The surface this minibinder covers is mostly loop: a stretch where an aspartate leads into a run of hydrophobic side chains, and a neighbouring loop that carries a tyrosine. It belongs to a PilZ domain-containing protein from Acidobacteriota.

Target sequence: MEPSGKERRLKPRFGASLPCRVALAEGERDILFPGERLDCRTRDLSESGVGLVAHTIYLGYTCIVDEGRALLVTLELPAGAVEMEATPAHYLRLDSGVGEASYLIGLRIASMPDEHRALYAAQLDALSKSEQG

Starting binder, 69 residues: PPPGRRRISVEEAESIIDRGRAEGLSVEVEPLEPISDEVMLYRVTVDGRVYEVHQNKKTRKLLSAWEVQ

The two are predicted to dock like this:
């Protein structure tokens, strides 16, 4: 009997470097300094999450990796832009030597409109096929 | 309140700022000498009208606001 545990394991992560923008959810904004969007790129994608590489963990004076932070993320897929709500799960400061600091920020996807989820799922499927030779 | 200032509600100040940005009016924010380690003071100019606001440094919420006459 083949156990179905393989299908219940964590969803695979696929490497992908795609343009990405991060903003605070509307109720999170600073009225005086509403913050710019953070332009960055993904490092990997999964069904439940997005890994980003960014030069900062702040939008204006607001730390985007604080627990419970509500974020709006726009991801530019080859087939079109998708928007999602996400929360930070973890982060790691990368390379603090010469040059700019970088951060690997792991986001957990909280919600996505159905039509955008379909595009995102298709992108994951495409990535899985390219990794499986 | 300093002379030449009229107290307005925080809600009114936020509405003025939000509407100014939404309408494409100039909105300038200039830091002034802080009130304390935890409370910032800003001059906010919206389409030439001048306001002063206190903001909690950590929560980013406005605490008080005035229209400068």
């Amino acid at each position: 009997m083949e156990p179905s545990g393989k299908e219940r394991r964590l969803k695979p992560r696929f490497g992908a470097s795609l343009p990405c923008r991060v903003a605070l959810a509307e109720g999170e904004r600073d009225i005086l300094f509403p913050g710019e969007r953070l332009d960055c790129r993904t490092r990997d994608l999964s069904e439940s999450g997005v890994g980003l590489v960014a030069h900062t963990i702040y939008l204006g004076y607001t730390c985007i990796v604080d627990e419970g932070r509500a974020l709006l993320v726009t991801l530019e897929l080859p087939a079109g832009a998708v928007e999602m709500e996400a929360t930070p799960a973890h982060y790691l400061r990368l390379d603090s030597g010469v040059g700019e600091a970088s951060y690997l920020i792991g986001l957990r996807i909280a919600s996505m409109p159905d039509e955008h989820r379909a595009l995102y799922a298709a992108q994951l499927d495409a990535l899985s096929k390219s990794e499986q030779g | 309140p300093p002379p030449g200032r009229r107290r307005i509600s925080v809600e009114e100040a936020e509405s003025i700022i939000d509407r100014g940005r939404a309408e494409g009016l100039s909105v300038e924010v200039e830091p002034l000498e802080p009130i304390s380690d935890e409370v910032m003071l800003y001059r906010v100019t919206v389409d030439g009208r001048v306001y002063e606001v206190h903001q909690n440094k950590k929560t980013r919420k406005l605490l008080s606001a005035w229209e400068v006459q």

The structures and binding outcomes here all come from a prediction model, and none is measured.

At the start, the binder's first helix meets target I31 through I17, while R21 hydrogen bonds to the backbone of target I31 and L32. On the binder's sheet, V29, Y42, V53 and Q55 gather around target L32, with V29 and Y42 also reaching F33. Binder R60 and L62 contribute from a loop. Each variant is built on the running best and compared with it, beginning with this design.

Variant 1 changes Q to P at position 55, in the binder's fourth strand. Computed binding goes down. The glutamine hydrogen bonds to target D30 and lies against L32, whereas proline has no polar side chain and restricts the backbone. The model cannot place this variant with confidence, so the lost hydrogen bond is only a possible cause.

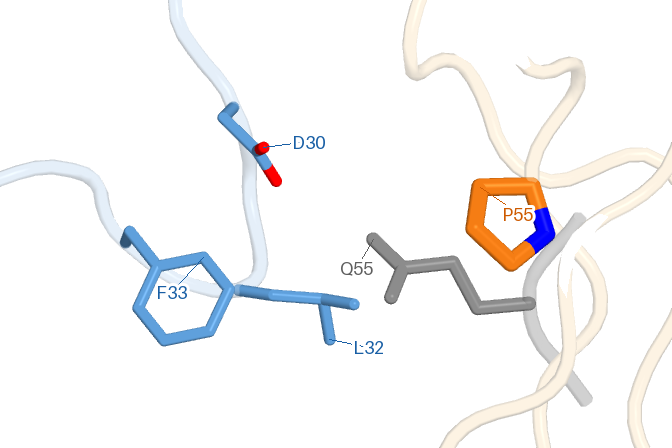
Q to P at position 55 near target D30, L32 and F33, with the old side chain gray, the new one orange and target residues blue. These views use one predicted model apiece and draw its polar contacts as dashes; the text goes by what most predictions agree on, which may be fewer bonds.

Variant 2 changes R to A at position 60, in the binder loop, and computed binding drops. The arginine forms a salt bridge with target D30 and rests against Y61. Alanine has neither the charge nor the reach for that, which probably explains why no reliable pose emerges.

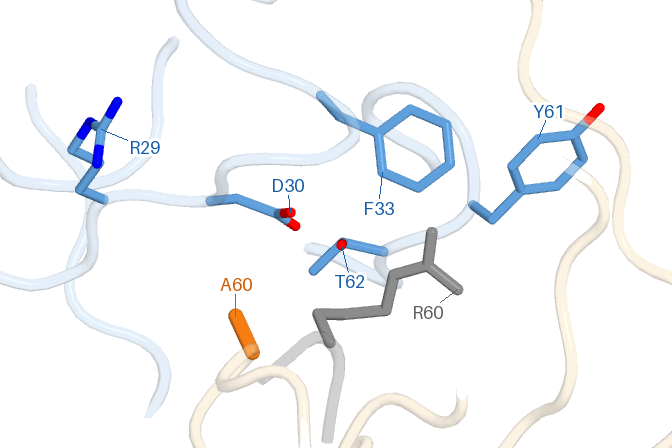
R to A at position 60, with target D30, Y61 and T62.

Variant 3 combines E to K at position 14, in the helix, with L to I at position 62, in the loop. Computed binding stays about level. Position 14 only grazes target I31 with either charge, and isoleucine at 62 covers I31 and L32 as leucine does. Both swaps seem tolerated, but neither is carried forward.

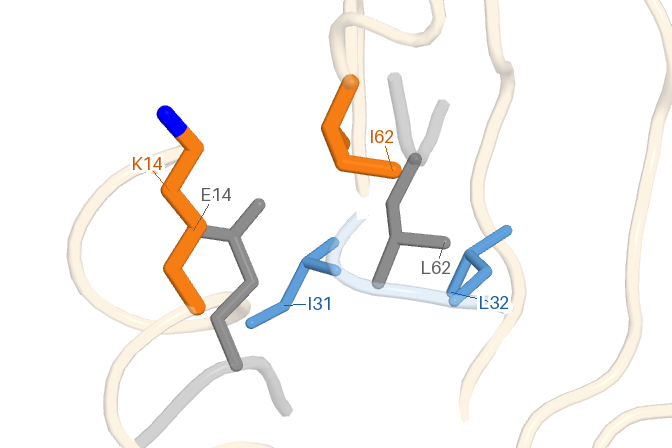
E to K at position 14 and L to I at position 62, beside target I31 and L32.

Variant 4 changes V to R at position 44, in the third strand. Computed binding goes down sharply. The valine makes only glancing contact with target L32, and the arginine variant has no dependable pose. A long, charged side chain may crowd this hydrophobic patch or disturb the binder's own packing.

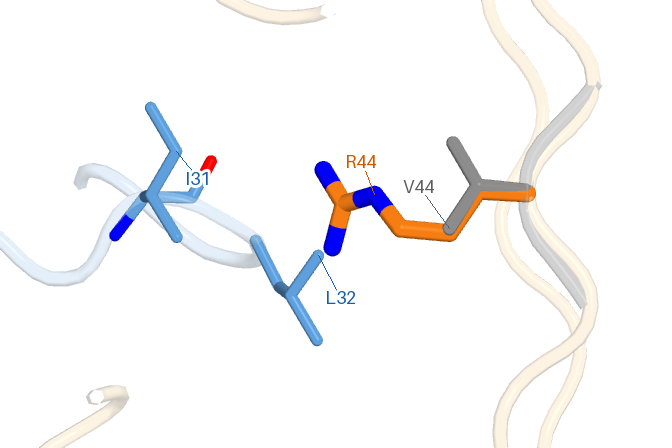
V to R at position 44 near target I31 and L32, with the variant overlaid on the earlier pose.

With variant 5, R to E at position 60, computed binding falls a long way. The placement is uncertain, but the chemistry suggests a reason: glutamate removes the salt bridge and puts a negative charge where it would face target D30. Repulsion would account for a larger loss than alanine causes.

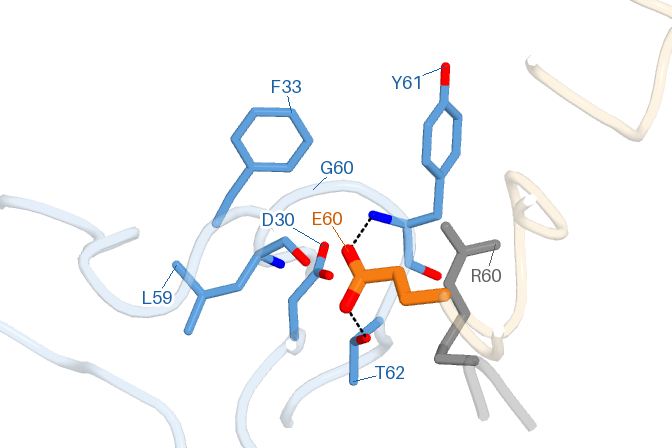
R to E at position 60, with target D30, Y61 and T62.

Variant 6 changes R to Y at position 60, and computed binding goes down. Tyrosine is large and could in principle lie against target Y61, but it cannot pair with the charge of D30. The model finds no convincing pose, which suggests that bulk alone does not replace the arginine.

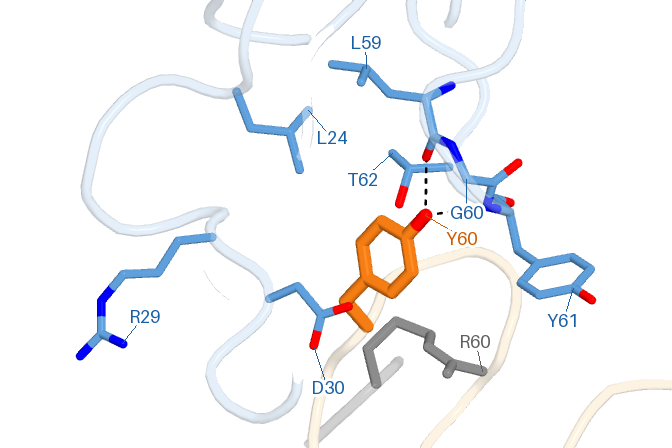
R to Y at position 60, among target L24, D30, Y61 and T62.

Variant 7 changes Q to K at position 55. The result is lower computed binding. Lysine might look like a natural partner for target D30, to which the glutamine hydrogen bonds, yet the complex is no longer confidently placed. Binder R60 already pairs with D30, so another positive charge next to hydrophobic L32 may cost more than it returns.

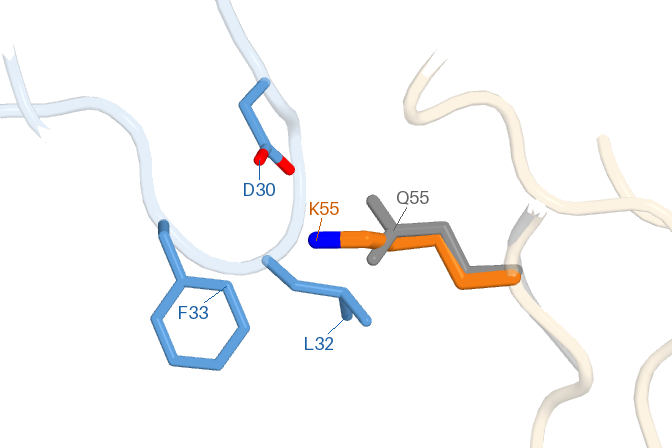
Q to K at position 55 near target D30, L32 and F33, overlaid on the earlier pose.

Variant 8 pairs V to I at position 53, in the fourth strand, with R to Y at position 60. Computed binding goes down. The valine sits against target L32 and isoleucine would keep it hydrophobic, but there is no trustworthy pose to inspect. The tyrosine lowers computed binding by itself, so all this shows about the isoleucine is that it does not make up the loss.

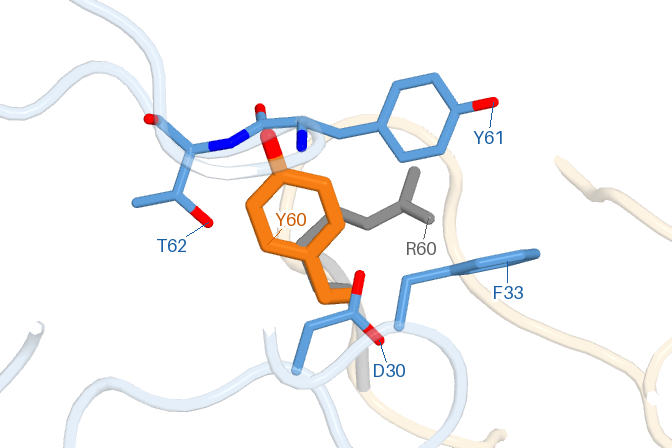
R to Y at position 60 near target D30, Y61 and T62, overlaid on the earlier pose.

Variant 9 makes D to E at position 18, in the helix, and P to D at position 34, in the second strand. Computed binding goes up. Aspartate at 18 only brushes target I31, while glutamate, a carbon longer, settles against it. Binder position 34 has no lasting target contact before or after. The extra reach is a plausible cause, though replacing a strand proline could also help the fold, and the two cannot be separated. This becomes the running best, with both changes.

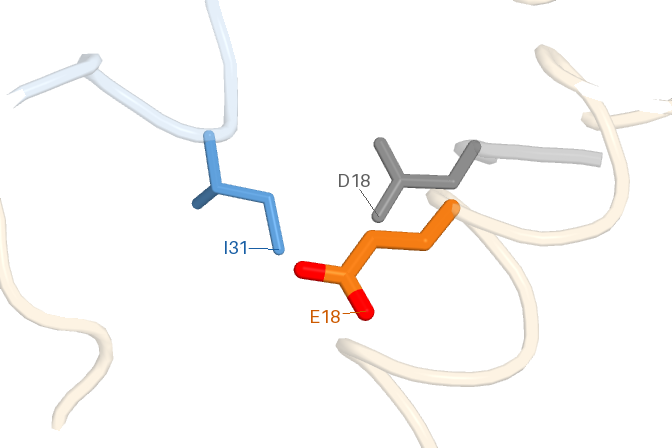
D to E at position 18, next to target I31.

Variant 10 combines R to L at position 21, in the helix, with L to Y at position 62. Computed binding drops steeply. Leucine cannot make the arginine's hydrogen bonds to the backbone of target I31 and L32, and tyrosine brings a larger, more polar group to where binder L62 touches those same residues. With the pose unresolved, either change or both could be responsible.

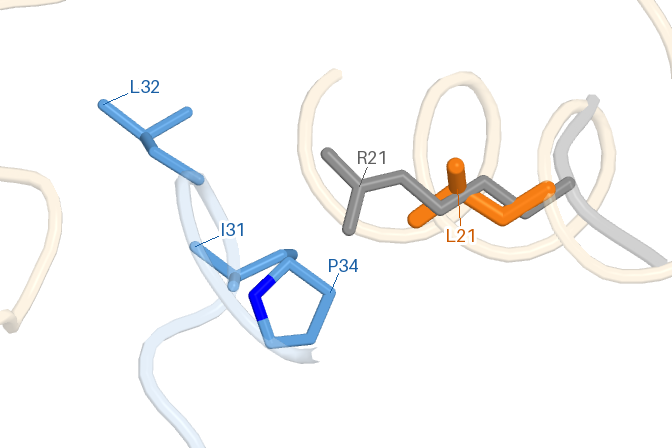
R to L at position 21 near target I31, L32 and P34, overlaid on the earlier pose.

Variant 11 changes Y to F at position 42, in the third strand, and computed binding rises. The ring keeps its contacts with target L32 and F33 and now also meets Y61. Its binder neighbours join in: M40 and K57 lie against Y61, and Q55 hydrogen bonds to it. Removing the hydroxyl probably lets the target's tyrosine settle onto a more hydrophobic sheet surface. F42 joins the running best.

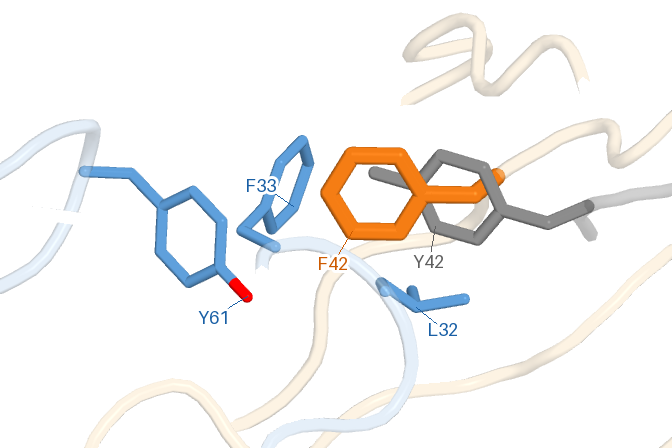
Y to F at position 42, with target L32, F33 and Y61.

Variant 12 changes Q to P at position 55, this time alongside E18, D34 and F42. Computed binding goes up. The glutamine's hydrogen bonds to target D30 and Y61 disappear, and the proline ring fits against L32 and Y61, while binder L62 loses touch with target L32. The same change lowers computed binding in the starting design, so its surroundings matter. One reading is that, with Y61 now drawn against the sheet, a compact nonpolar ring is worth more here than the hydrogen bonds. The running best takes on P55.

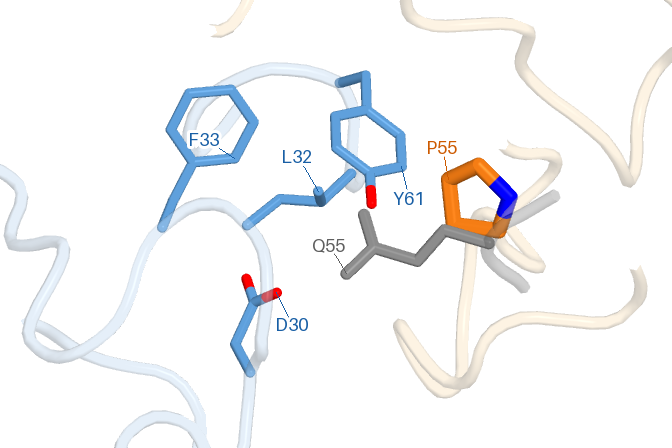
Q to P at position 55, with target D30, L32, F33 and Y61.

Variant 13 changes R to H at position 60. Computed binding goes down heavily. In the running best, this arginine forms salt bridges with target D30 and E36, hydrogen bonds to T62 and the backbone of L59, and lies against L24 and Y61. Histidine keeps touching D30, Y61 and T62 and finds the backbone of target E28, but both salt bridges go, as does binder K57's backbone hydrogen bond to T62. As with the other replacements here, length and positive charge appear to be what is missing.

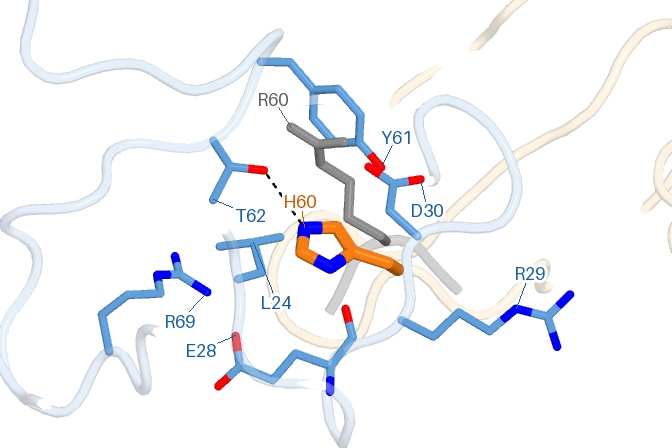
R to H at position 60, among target L24, E28, D30, Y61 and T62.

For variant 14, R to M at position 21, computed binding is much lower. Methionine is long and flexible but cannot donate the arginine's hydrogen bonds to the backbone of target I31 and L32. The binder adopts another pose, with M21 against F33. Those hydrogen bonds likely hold the helix in register with the target loop, which would also fit the loss in variant 10.

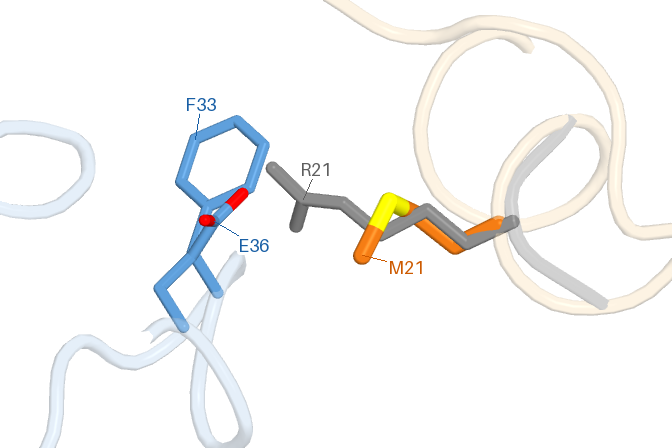
R to M at position 21 near target F33 and E36, with the previous binder overlaid on the variant's pose.

Variant 15 changes E to S at position 18, and computed binding hardly moves. Serine only skims target I31, where glutamate rests against it. That contact therefore seems to be worth little in this design, which is a reason for caution in crediting it with the gain in variant 9. The running best keeps E18.

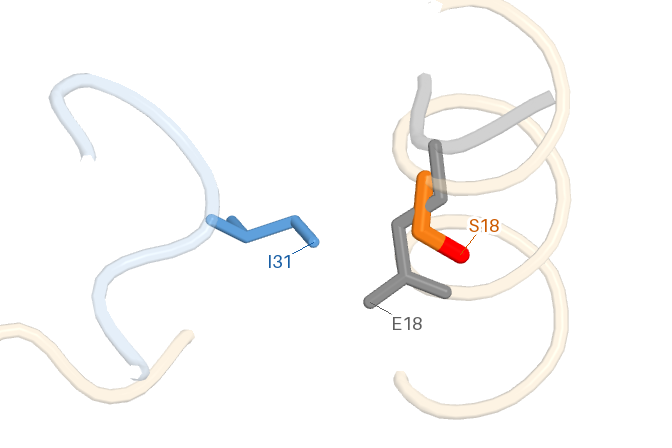
E to S at position 18, next to target I31.

Variant 16 makes P to L at position 55 and K to Y at position 58, in the loop. Computed binding falls sharply. Leucine keeps the contact with target L32 but loses Y61, and tyrosine gives up the backbone hydrogen bond to target R69, only brushing it and D66. Binder E14 leaves I31, K57 loses its hydrogen bond to T62, and R60 loses its salt bridge with E36. New contacts, including binder P31 on Y61 and L62 on L32, evidently do not compensate. Neither change can be singled out.

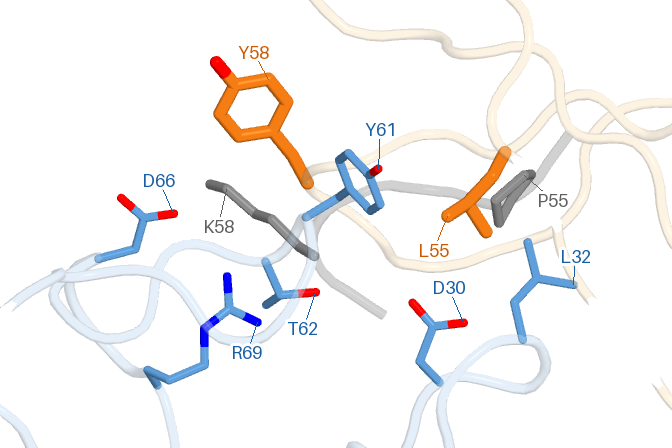
P to L at position 55 and K to Y at position 58, with target L32, Y61, D66 and R69.

Variant 17 pairs E to I at position 18 with P to V at position 55. Computed binding goes down by a wide margin. Isoleucine still lies against target I31, while valine holds Y61 but loses L32. Since position 18 tolerates serine, suspicion leans toward the valine, though it is not tested alone. Neither leucine nor valine spans L32 and Y61 as proline does.

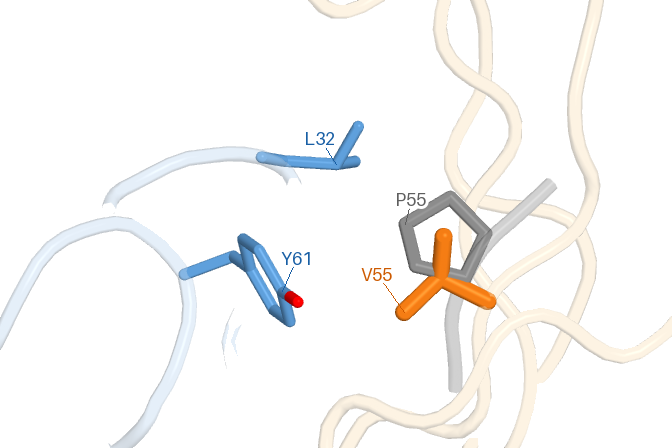
P to V at position 55, with target L32 and Y61.

Variant 18 changes G to N at position 4, in a loop, and L to I at position 32, in the binder's second strand. Computed binding is essentially unchanged. Neither position has a persistent contact with the target in either form, which fits the neutral result. Neither change is kept.

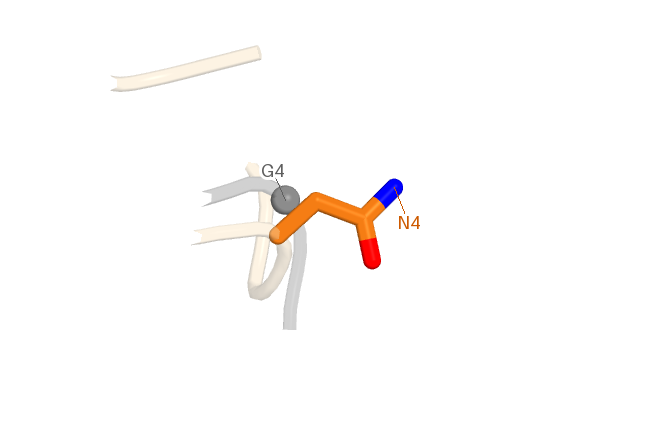
G to N at position 4, with no target residue close enough to be drawn.

Variant 19 changes I to V at position 17, in the helix, and computed binding drops a long way. The isoleucine sits against target I31. Valine is just one carbon smaller, yet the binder shifts to a different pose with V17 on F33. The fit against I31 seems to depend on the full length of this side chain.

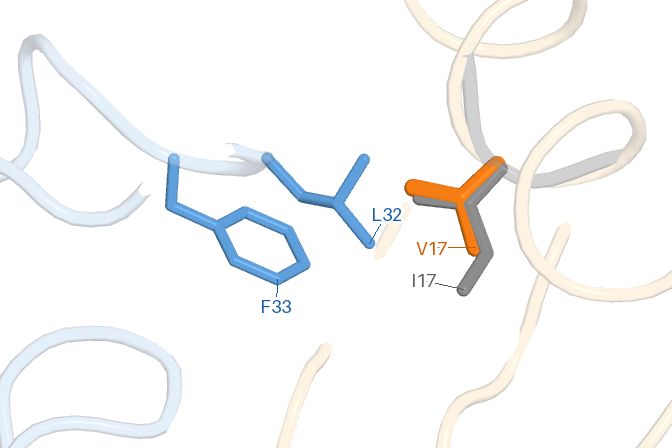
I to V at position 17 near target L32 and F33, with the previous binder overlaid on the variant's pose.

The best design overall is variant 12, carrying D to E at position 18, P to D at position 34, Y to F at position 42 and Q to P at position 55. Its computed binding is far above the starting design's, and its interface is predicted with confidence.

Final sequence: PPPGRRRISVEEAESIIERGRAEGLSVEVEPLEDISDEVMLFRVTVDGRVYEVHPNKKTRKLLSAWEVQ

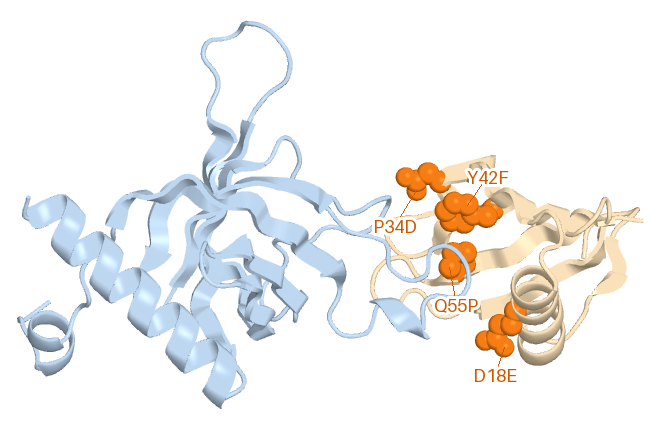
The whole final complex, with the target pale blue, the binder pale orange and the side chains that differ from the start as orange spheres.

For this target, the predictions favor a close hydrophobic fit around I31, L32, F33 and Y61, held in place by binder arginines. R21 hydrogen bonds to the backbone of I31 and L32, and R60 pairs with target D30 and E36. Every variant that replaces either has lower computed binding, and a negative charge or histidine at 60 is especially costly.

On the helix, the predictions favor full-sized isoleucine at 17 against target I31, which binder L62 also covers. On the sheet, they favor phenylalanine over tyrosine at 42, with V29, M40 and V53 completing the nonpolar surface. Proline at 55 bridges target L32 and Y61, but it is favored only in the design that already has E18, D34 and F42. Binder K57 and K58 add backbone hydrogen bonds to target T62 and R69.

Binder positions 4, 14, 18 and 32 look more forgiving. The things to avoid, by these predictions, are removing either arginine, shortening I17, adding positive charge beside target L32 at 44 or 55, and assuming that any hydrophobic side chain can stand in for P55.